A lone tyrosine stands out on a strand of this binding site, near a run of small alanines and a proline. Beside it lie a largely hydrophobic strand, a lysine- and arginine-bearing stretch and the side of a helix. The target is a ferrous iron transporter FeoA-like domain-containing protein from unclassified Bacillota, and the design is an 85-residue minibinder.

The target sequence: MEKRRMGLDALRPGEYGVLREILMPGEAKARMEELGLLPETELSCLYRAPHASPAAYAVGGAVFALRKKDAAQIVVEAVR

The starting binder: GPSEEEEYFQIEFPSDDDDAVLIIVANPPKTQRLLDRFEAAAYRAIERLEASDYSDVVKKDLRDFIRKIIKIIRSMFDAAQAAAQ

Modelled complex:
Amino acid sequence: MEKRRMGLDALRPGEYGVLREILMPGEAKARMEELGLLPETELSCLYRAPHASPAAYAVGGAVFALRKKDAAQIVVEAVR
Amino acid sequence: GPSEEEEYFQIEFPSDDDDAVLIIVANPPKTQRLLDRFEAAAYRAIERLEASDYSDVVKKDLRDFIRKIIKIIRSMFDAAQAAAQ
Repeated sequence: MEKRRMGLDALRPGEYGVLREILMPGEAKARMEELGLLPETELSCLYRAPHASPAAYAVGGAVFALRKKDAAQIVVEAVR
Repeated sequence: GPSEEEEYFQIEFPSDDDDAVLIIVANPPKTQRLLDRFEAAAYRAIERLEASDYSDVVKKDLRDFIRKIIKIIRSMFDAAQAAAQ
């Protein structure tokens, strides 16, 4: 069965995905990659703010918090 | 680089600034000193949030979000400390 591609912002707490692509502009993309957000890295969603946009994601042993519009520019492939 | 040899902490709010405003917490602290520095940075971010022009609803949401991040980081720190014993 084929796994679906989606924006990281669509990942719900407790779900996992594999990072496929970062669509952000070069400076922001470079910052994310320097911090370990690389293709083939597994991520999960830890918490989403109920009304404001940011959500927290686990990437390896690190925690990243991103606002929705930024997370939407990170393509992940959902896995169970 | 040498300036980023320890845990990297960056807490920014969604704002009027159209530059990609990000809230980034890269690695959980490995020592109590780094945890204390992370918590101090998080509380300073809350102070900046309270002084901002955001609505009360947004301020509450982001304050609660930052507090939740603190709790997650503390939990990771405590687990790593327990595993090291």

Nothing here is measured: every structure and every effect on binding comes from computation. At the start, the binder's second strand pairs with the target's backbone at Val63 and Ala65, while its second helix lays Phe65 against the target's Tyr47 and its neighbors. Each trial modifies the running best, which gives way only to a better variant.

In silico, the I24T+D61E variant's affinity is on par with the starting design's. The binder's strand residue 24 still packs on the target's Leu35 and Phe64 as a threonine. On the binder's second helix, Glu61 loses the aspartate's hydrogen bonds to the backbone of target His51 and Ala52, which suggests these are dispensable. The starting design stays.

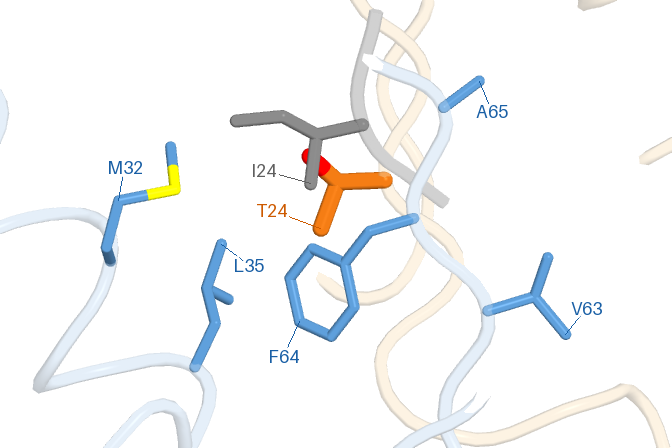
I24T beside target Leu35, Phe64 and Ala65, with the old side chain gray, the new one orange and the target's residues blue. Throughout, dashed lines are the polar contacts of just the one model drawn; the text goes by what most predictions agree on, which may be fewer bonds.

Owing to V21K+A26V, the modelled complex strengthens, and both replacements are kept. The contacts do not explain why. On the binder's second strand, Lys21 only grazes target Arg67, where valine packed, and Val26 merely brushes target Ala62 and Val63, where alanine made a backbone hydrogen bond to Val63.

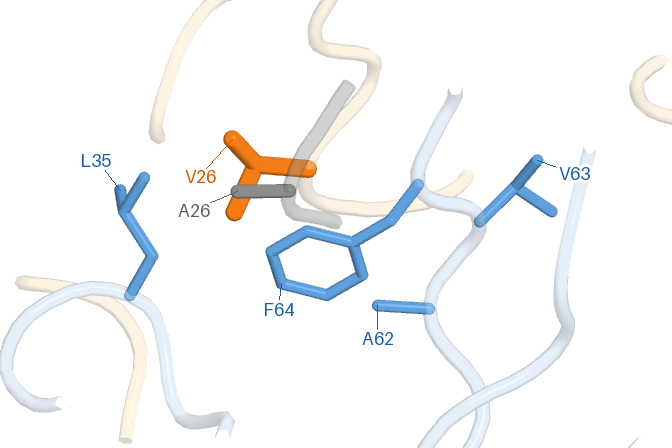
A26V with target Ala62, Val63 and Phe64.

If the binder is given I69W+M76F, it is predicted to bind the target far worse, and no reliable pose emerges. In the running best, the helix residues Ile69 and Met76 lie near target Ala56 and against target Val63, respectively. Large, rigid rings may not fit there, though either replacement could be responsible.

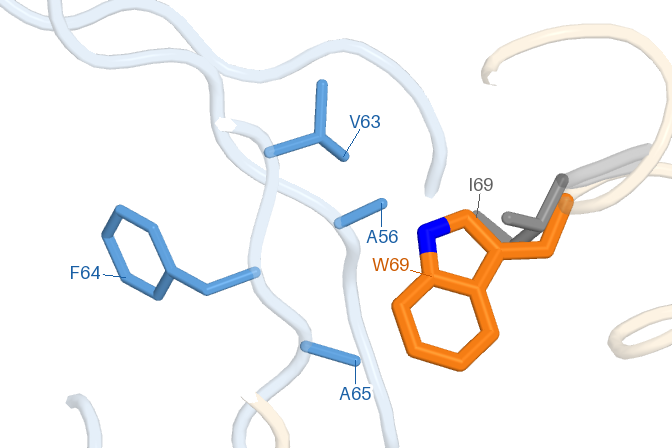
I69W with target Ala56, Val63 and Ala65.

The A20P+V25F+P28V variant is set against the running best, and its computed binding proves superior, so it takes over. The binder's Phe25 packs on target Leu35, Ala62 and Phe64, a hydrophobic patch that valine hardly reached. In the loop that follows, Val28 has the backbone NH that proline lacks and now hydrogen-bonds to target Gly61. These gains plausibly outweigh the backbone bond to target Arg67 that Pro20 gives up.

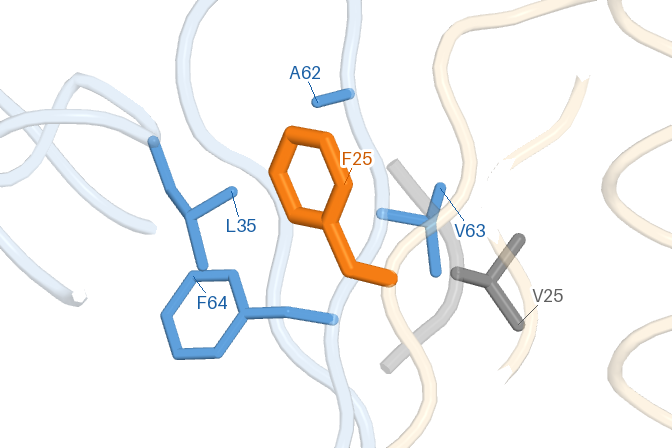
V25F with target Leu35, Ala62 and Phe64.

The F25I+V26F change seems to hurt predicted binding and is dropped. The binder's Ile25 holds on to target Leu35 but loses Ala62 and Phe64. Position 26, by now bonded to the backbone of target Val63 again, keeps that bond as phenylalanine. The shorter reach at 25 is the likelier cause.

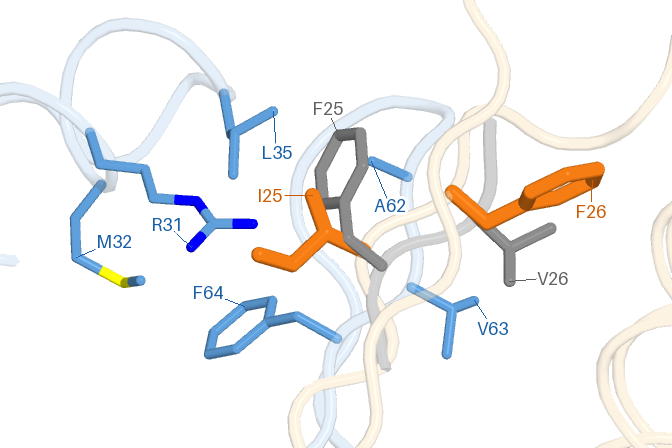
F25I+V26F with target Leu35, Ala62, Val63 and Phe64.

Summary for G1Q+I24V+N27Q: a neutral change in the prediction, and not adopted. The binder's Ile24 now packs on target Ala65 and bonds to its backbone, and valine, another β-branched residue suited to strands, does the same. Gln1 loses only a faint touch on target Glu34, while Gln27 skims target Gly61 and Ala62 as asparagine did.

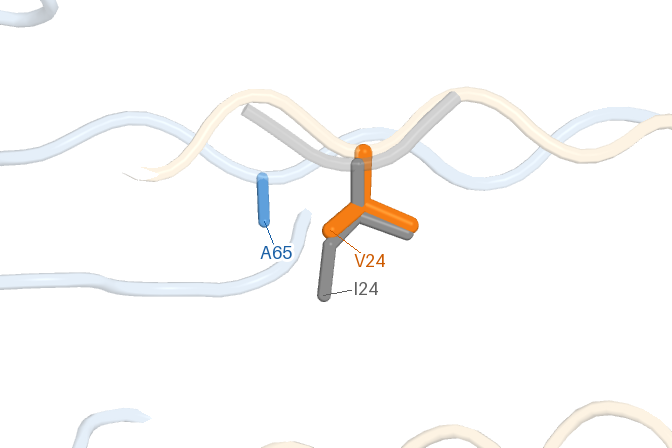
I24V beside target Ala65.

The D17A+L22I variant's computed affinity is level with the running best, which stays. The binder's Ile22 packs on target Pro54 just as leucine did. Ala17 forfeits a salt bridge from a binder loop to target Lys69, apparently at little cost.

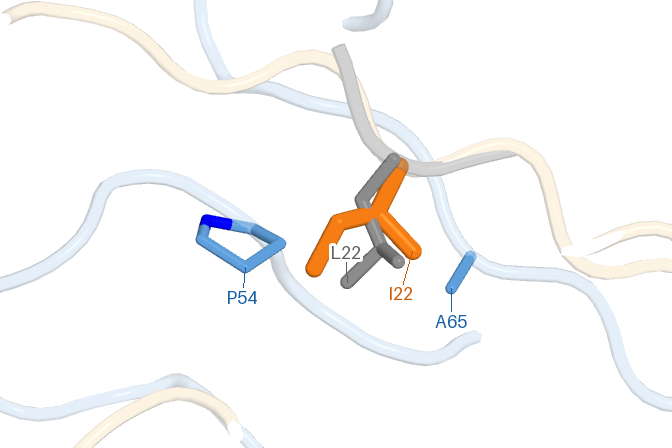
L22I with target Pro54 and Ala65.

With D17M+I24Y+I72L, the predicted complex weakens, and the variant is set aside. The binder's Tyr24 loses both the backbone bond and the packing with target Ala65, perhaps because its ring is too bulky. Met17 drops the bridge to target Lys69, although the binder's Asp16 picks it up, and on the helix Leu72 trades target Leu46 for Val63.

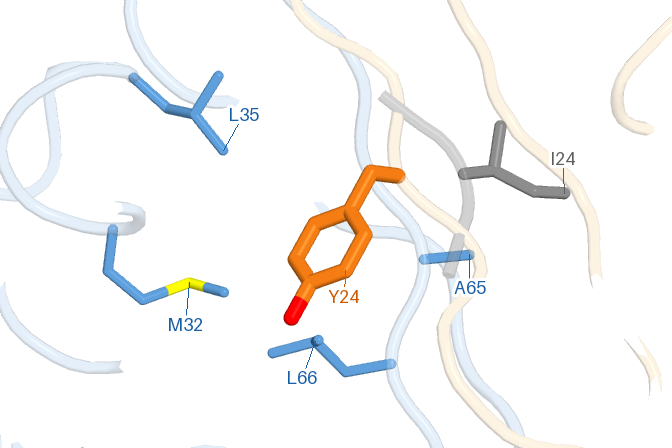
I24Y with target Met32, Leu35, Ala65 and Leu66.

Given R48A+D61T+K68E, the binder is expected to bind the target better, and this becomes the running best. Its Thr61 abandons the hydrogen bonds to target His51 and Ala52, Glu68 packs on target Tyr47 as lysine did, and position 48, on the first helix, has no steady contact before or after. Elsewhere, the binder's Asp19 gains salt bridges to target Arg67 and Lys69. A slightly more negative binder may suit that basic patch, but no replacement is tested alone.

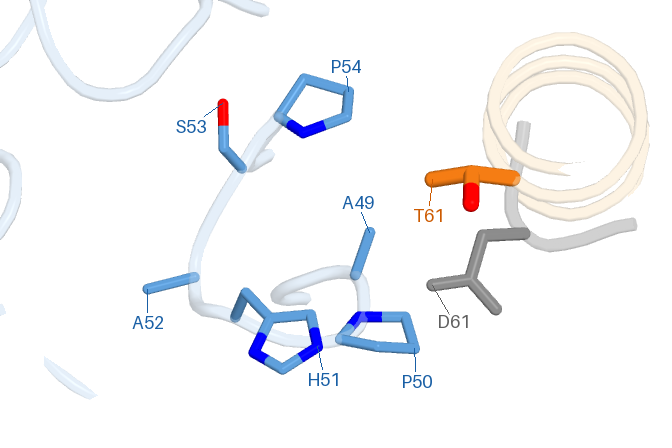
D61T with the target stretch from Ala49 to Pro54.

Set against the running best, D17A+K21Q+I24H+V26L shows far inferior modelled binding. The binder's Gln21 adds a hydrogen bond to target Asp70, Leu26 keeps its backbone bond to target Val63, and Ala17 loses just a marginal touch on target Lys69. His24, however, lets go of the backbone bond and packing at target Ala65. As with tyrosine, a ring here seems to disturb the strand pairing.

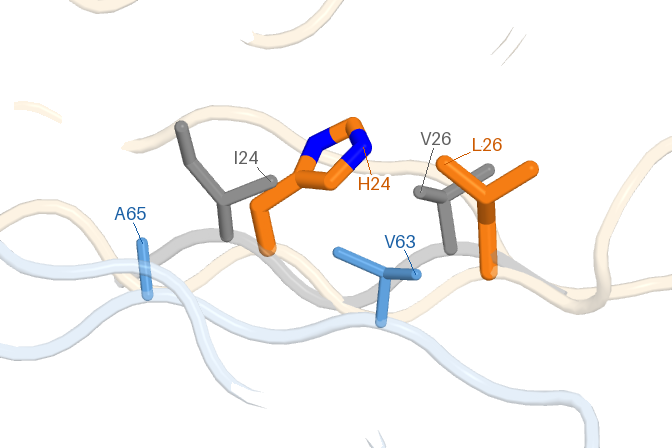
I24H+V26L with target Val63 and Ala65.

The K21R+N27G+L62M change appears to hurt in the model, and is not kept. The contacts offer little explanation: the binder's Arg21 adds target Asp70 to its packing on Arg67, Met62 still meets target Pro54, and Gly27 stays marginal. Glycine might loosen the end of the strand, and the binder's Pro2 does slip off target Leu35.

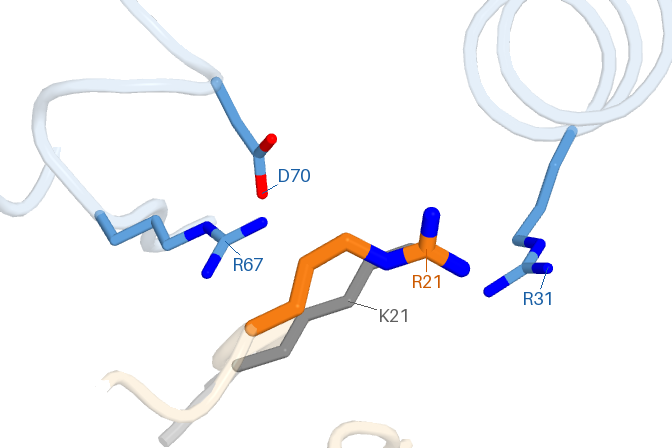
K21R with target Arg31, Arg67 and Asp70.

For Y8N+Q10Y+F65L+I73W, the prediction is a large setback. On the binder's first strand, Tyr8 and Gln10 both hydrogen-bonded to target Arg31, and neither successor does. On the helix, Leu65 loses target Ala55 and Ala56, which the phenylalanine ring covered, and Trp73 scarcely reaches target Val63, where isoleucine packed. With so much lost at once, the blame cannot be assigned.

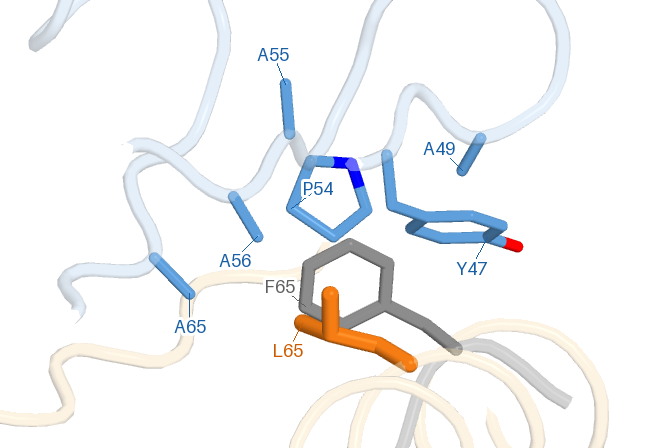
F65L with target Tyr47, Pro54, Ala55, Ala56 and Ala65.

In silico, the affinity of I24M+F25M+F65R falls far below the running best, and the complex has no dependable pose. The binder gives up Ile24 on target Ala65, Phe25 on target Leu35 and Ala62, and Phe65 on the surface around target Tyr47. Flexible methionines may pack less firmly, and a charged arginine is probably ill suited to that nonpolar surface.

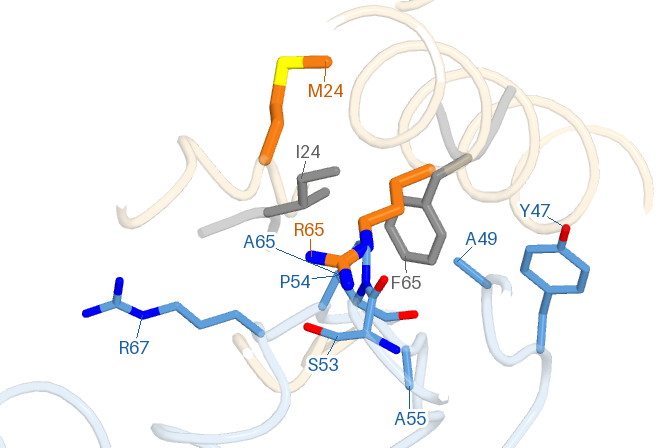
F65R+I24M laid onto the earlier design's pose, with target Tyr47, Pro54 and Ala65.

Q10T+D19E+I69V+M76K strengthens the computed complex, and all four are carried forward. The binder's longer Glu19 hydrogen-bonds to target Ser53 and packs on Arg67, while the salt bridges to target Arg67 and Lys69 now come from the binder's Asp17. Lys76 still packs on target Val63 but leaves Leu46, Val69 remains marginal near target Ala56, and Thr10 sheds its predecessor's bond to target Arg31. The rearranged acidic loop is a plausible, unproven source of the gain.

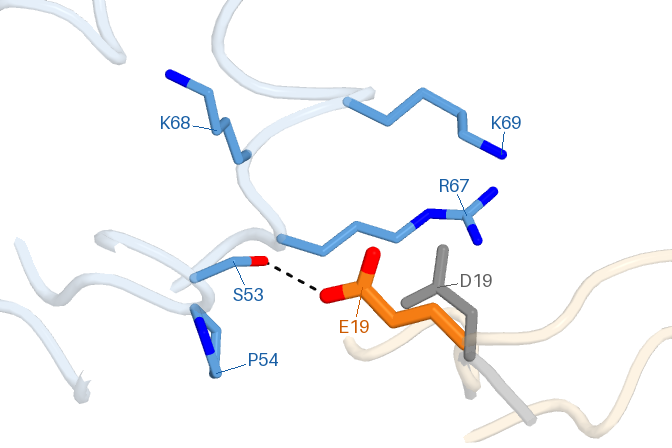
D19E with target Ser53, Arg67 and Lys69.

If the binder receives G1F+P20S+N27H+T61S, it will likely bind far worse, according to the model. Its His27 gains packing on target Ala62, but Phe1 loses glycine's backbone bond to target Glu34, and Ser20 and Ser61 offer little or no contact. The binder also loses Tyr8's packing on target Arg31, Asp17's bridge to target Lys69 and Glu19's bond to target Ser53. Removing the rigid proline may unsettle the acidic loop.

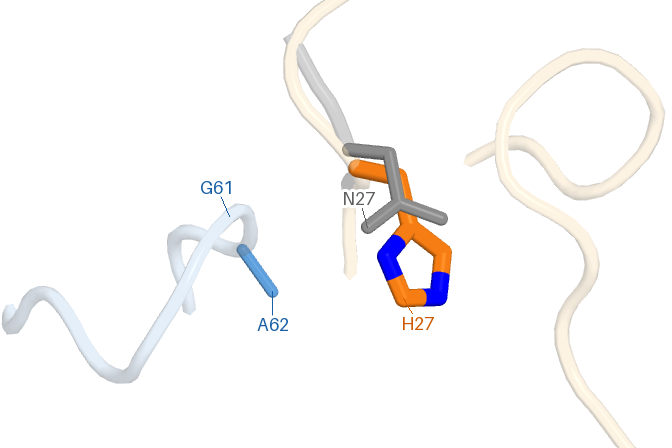
N27H with target Gly61 and Ala62.

Compared with the running best, Y8L+I24V+F65L has far inferior predicted binding, and the pose shifts. The binder's Leu8 loses tyrosine's hold on target Arg31 and Leu35, Leu65 retains only target Tyr47 and Pro54, and Val24 moves from target Ala65 to Leu35. Since valine was tolerated at 24 earlier, suspicion falls on the two lost rings, which have only been removed together.

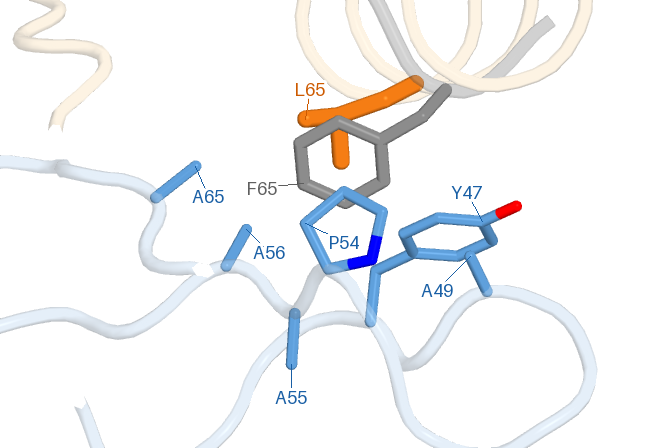
F65L with target Tyr47, Ala49, Pro54, Ala55, Ala56 and Ala65.

The overall best is the Q10T+D19E+I69V+M76K variant, which also carries V21K+A26V, A20P+V25F+P28V and R48A+D61T+K68E. Its modelled interface is confident, and it is predicted to bind far better than the starting design.

Its sequence: GPSEEEEYFTIEFPSDDDEPKLIIFVNVPKTQRLLDRFEAAAYRAIEALEASDYSDVVKKTLRDFIREVIKIIRSKFDAAQAAAQ

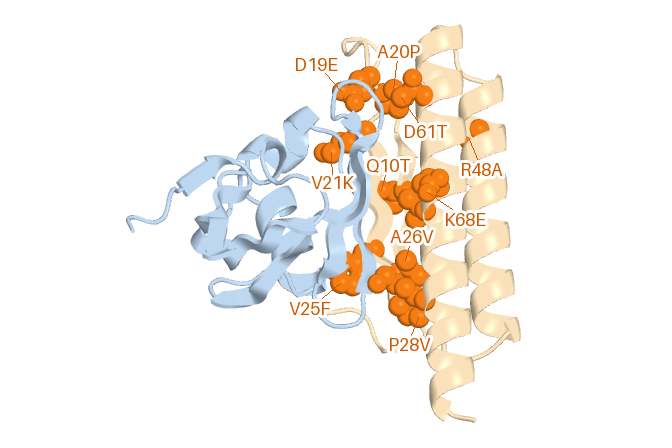
The whole final complex, with the target pale blue, the binder pale orange and the side chains that differ from the start as orange spheres.

The predictions favor a binder that pairs a strand with this target, using backbone bonds from its positions 24, 26 and 28 to target Ala65, Val63 and Gly61. A compact, β-branched side chain suits binder position 24. Aromatic rings appear to anchor the rest: the binder's Phe25 on target Leu35, Ala62 and Phe64, its Phe65 across target Tyr47, Pro54 and the nearby alanines, and its Tyr8 on target Arg31. Aliphatic binder residues at 22, 62, 72 and 73 cover target Pro54, Leu46 and Val63, and an acidic loop, with Pro20 alongside, complements target Arg67 and Lys69.

Because replacements came in groups, the cautions are inferences too. On the binder, the predictions argue against rings at 24, bulky aromatics at 69, 73 or 76, a charge at 65, and trading the rings at 8, 25 and 65 for smaller or more flexible side chains.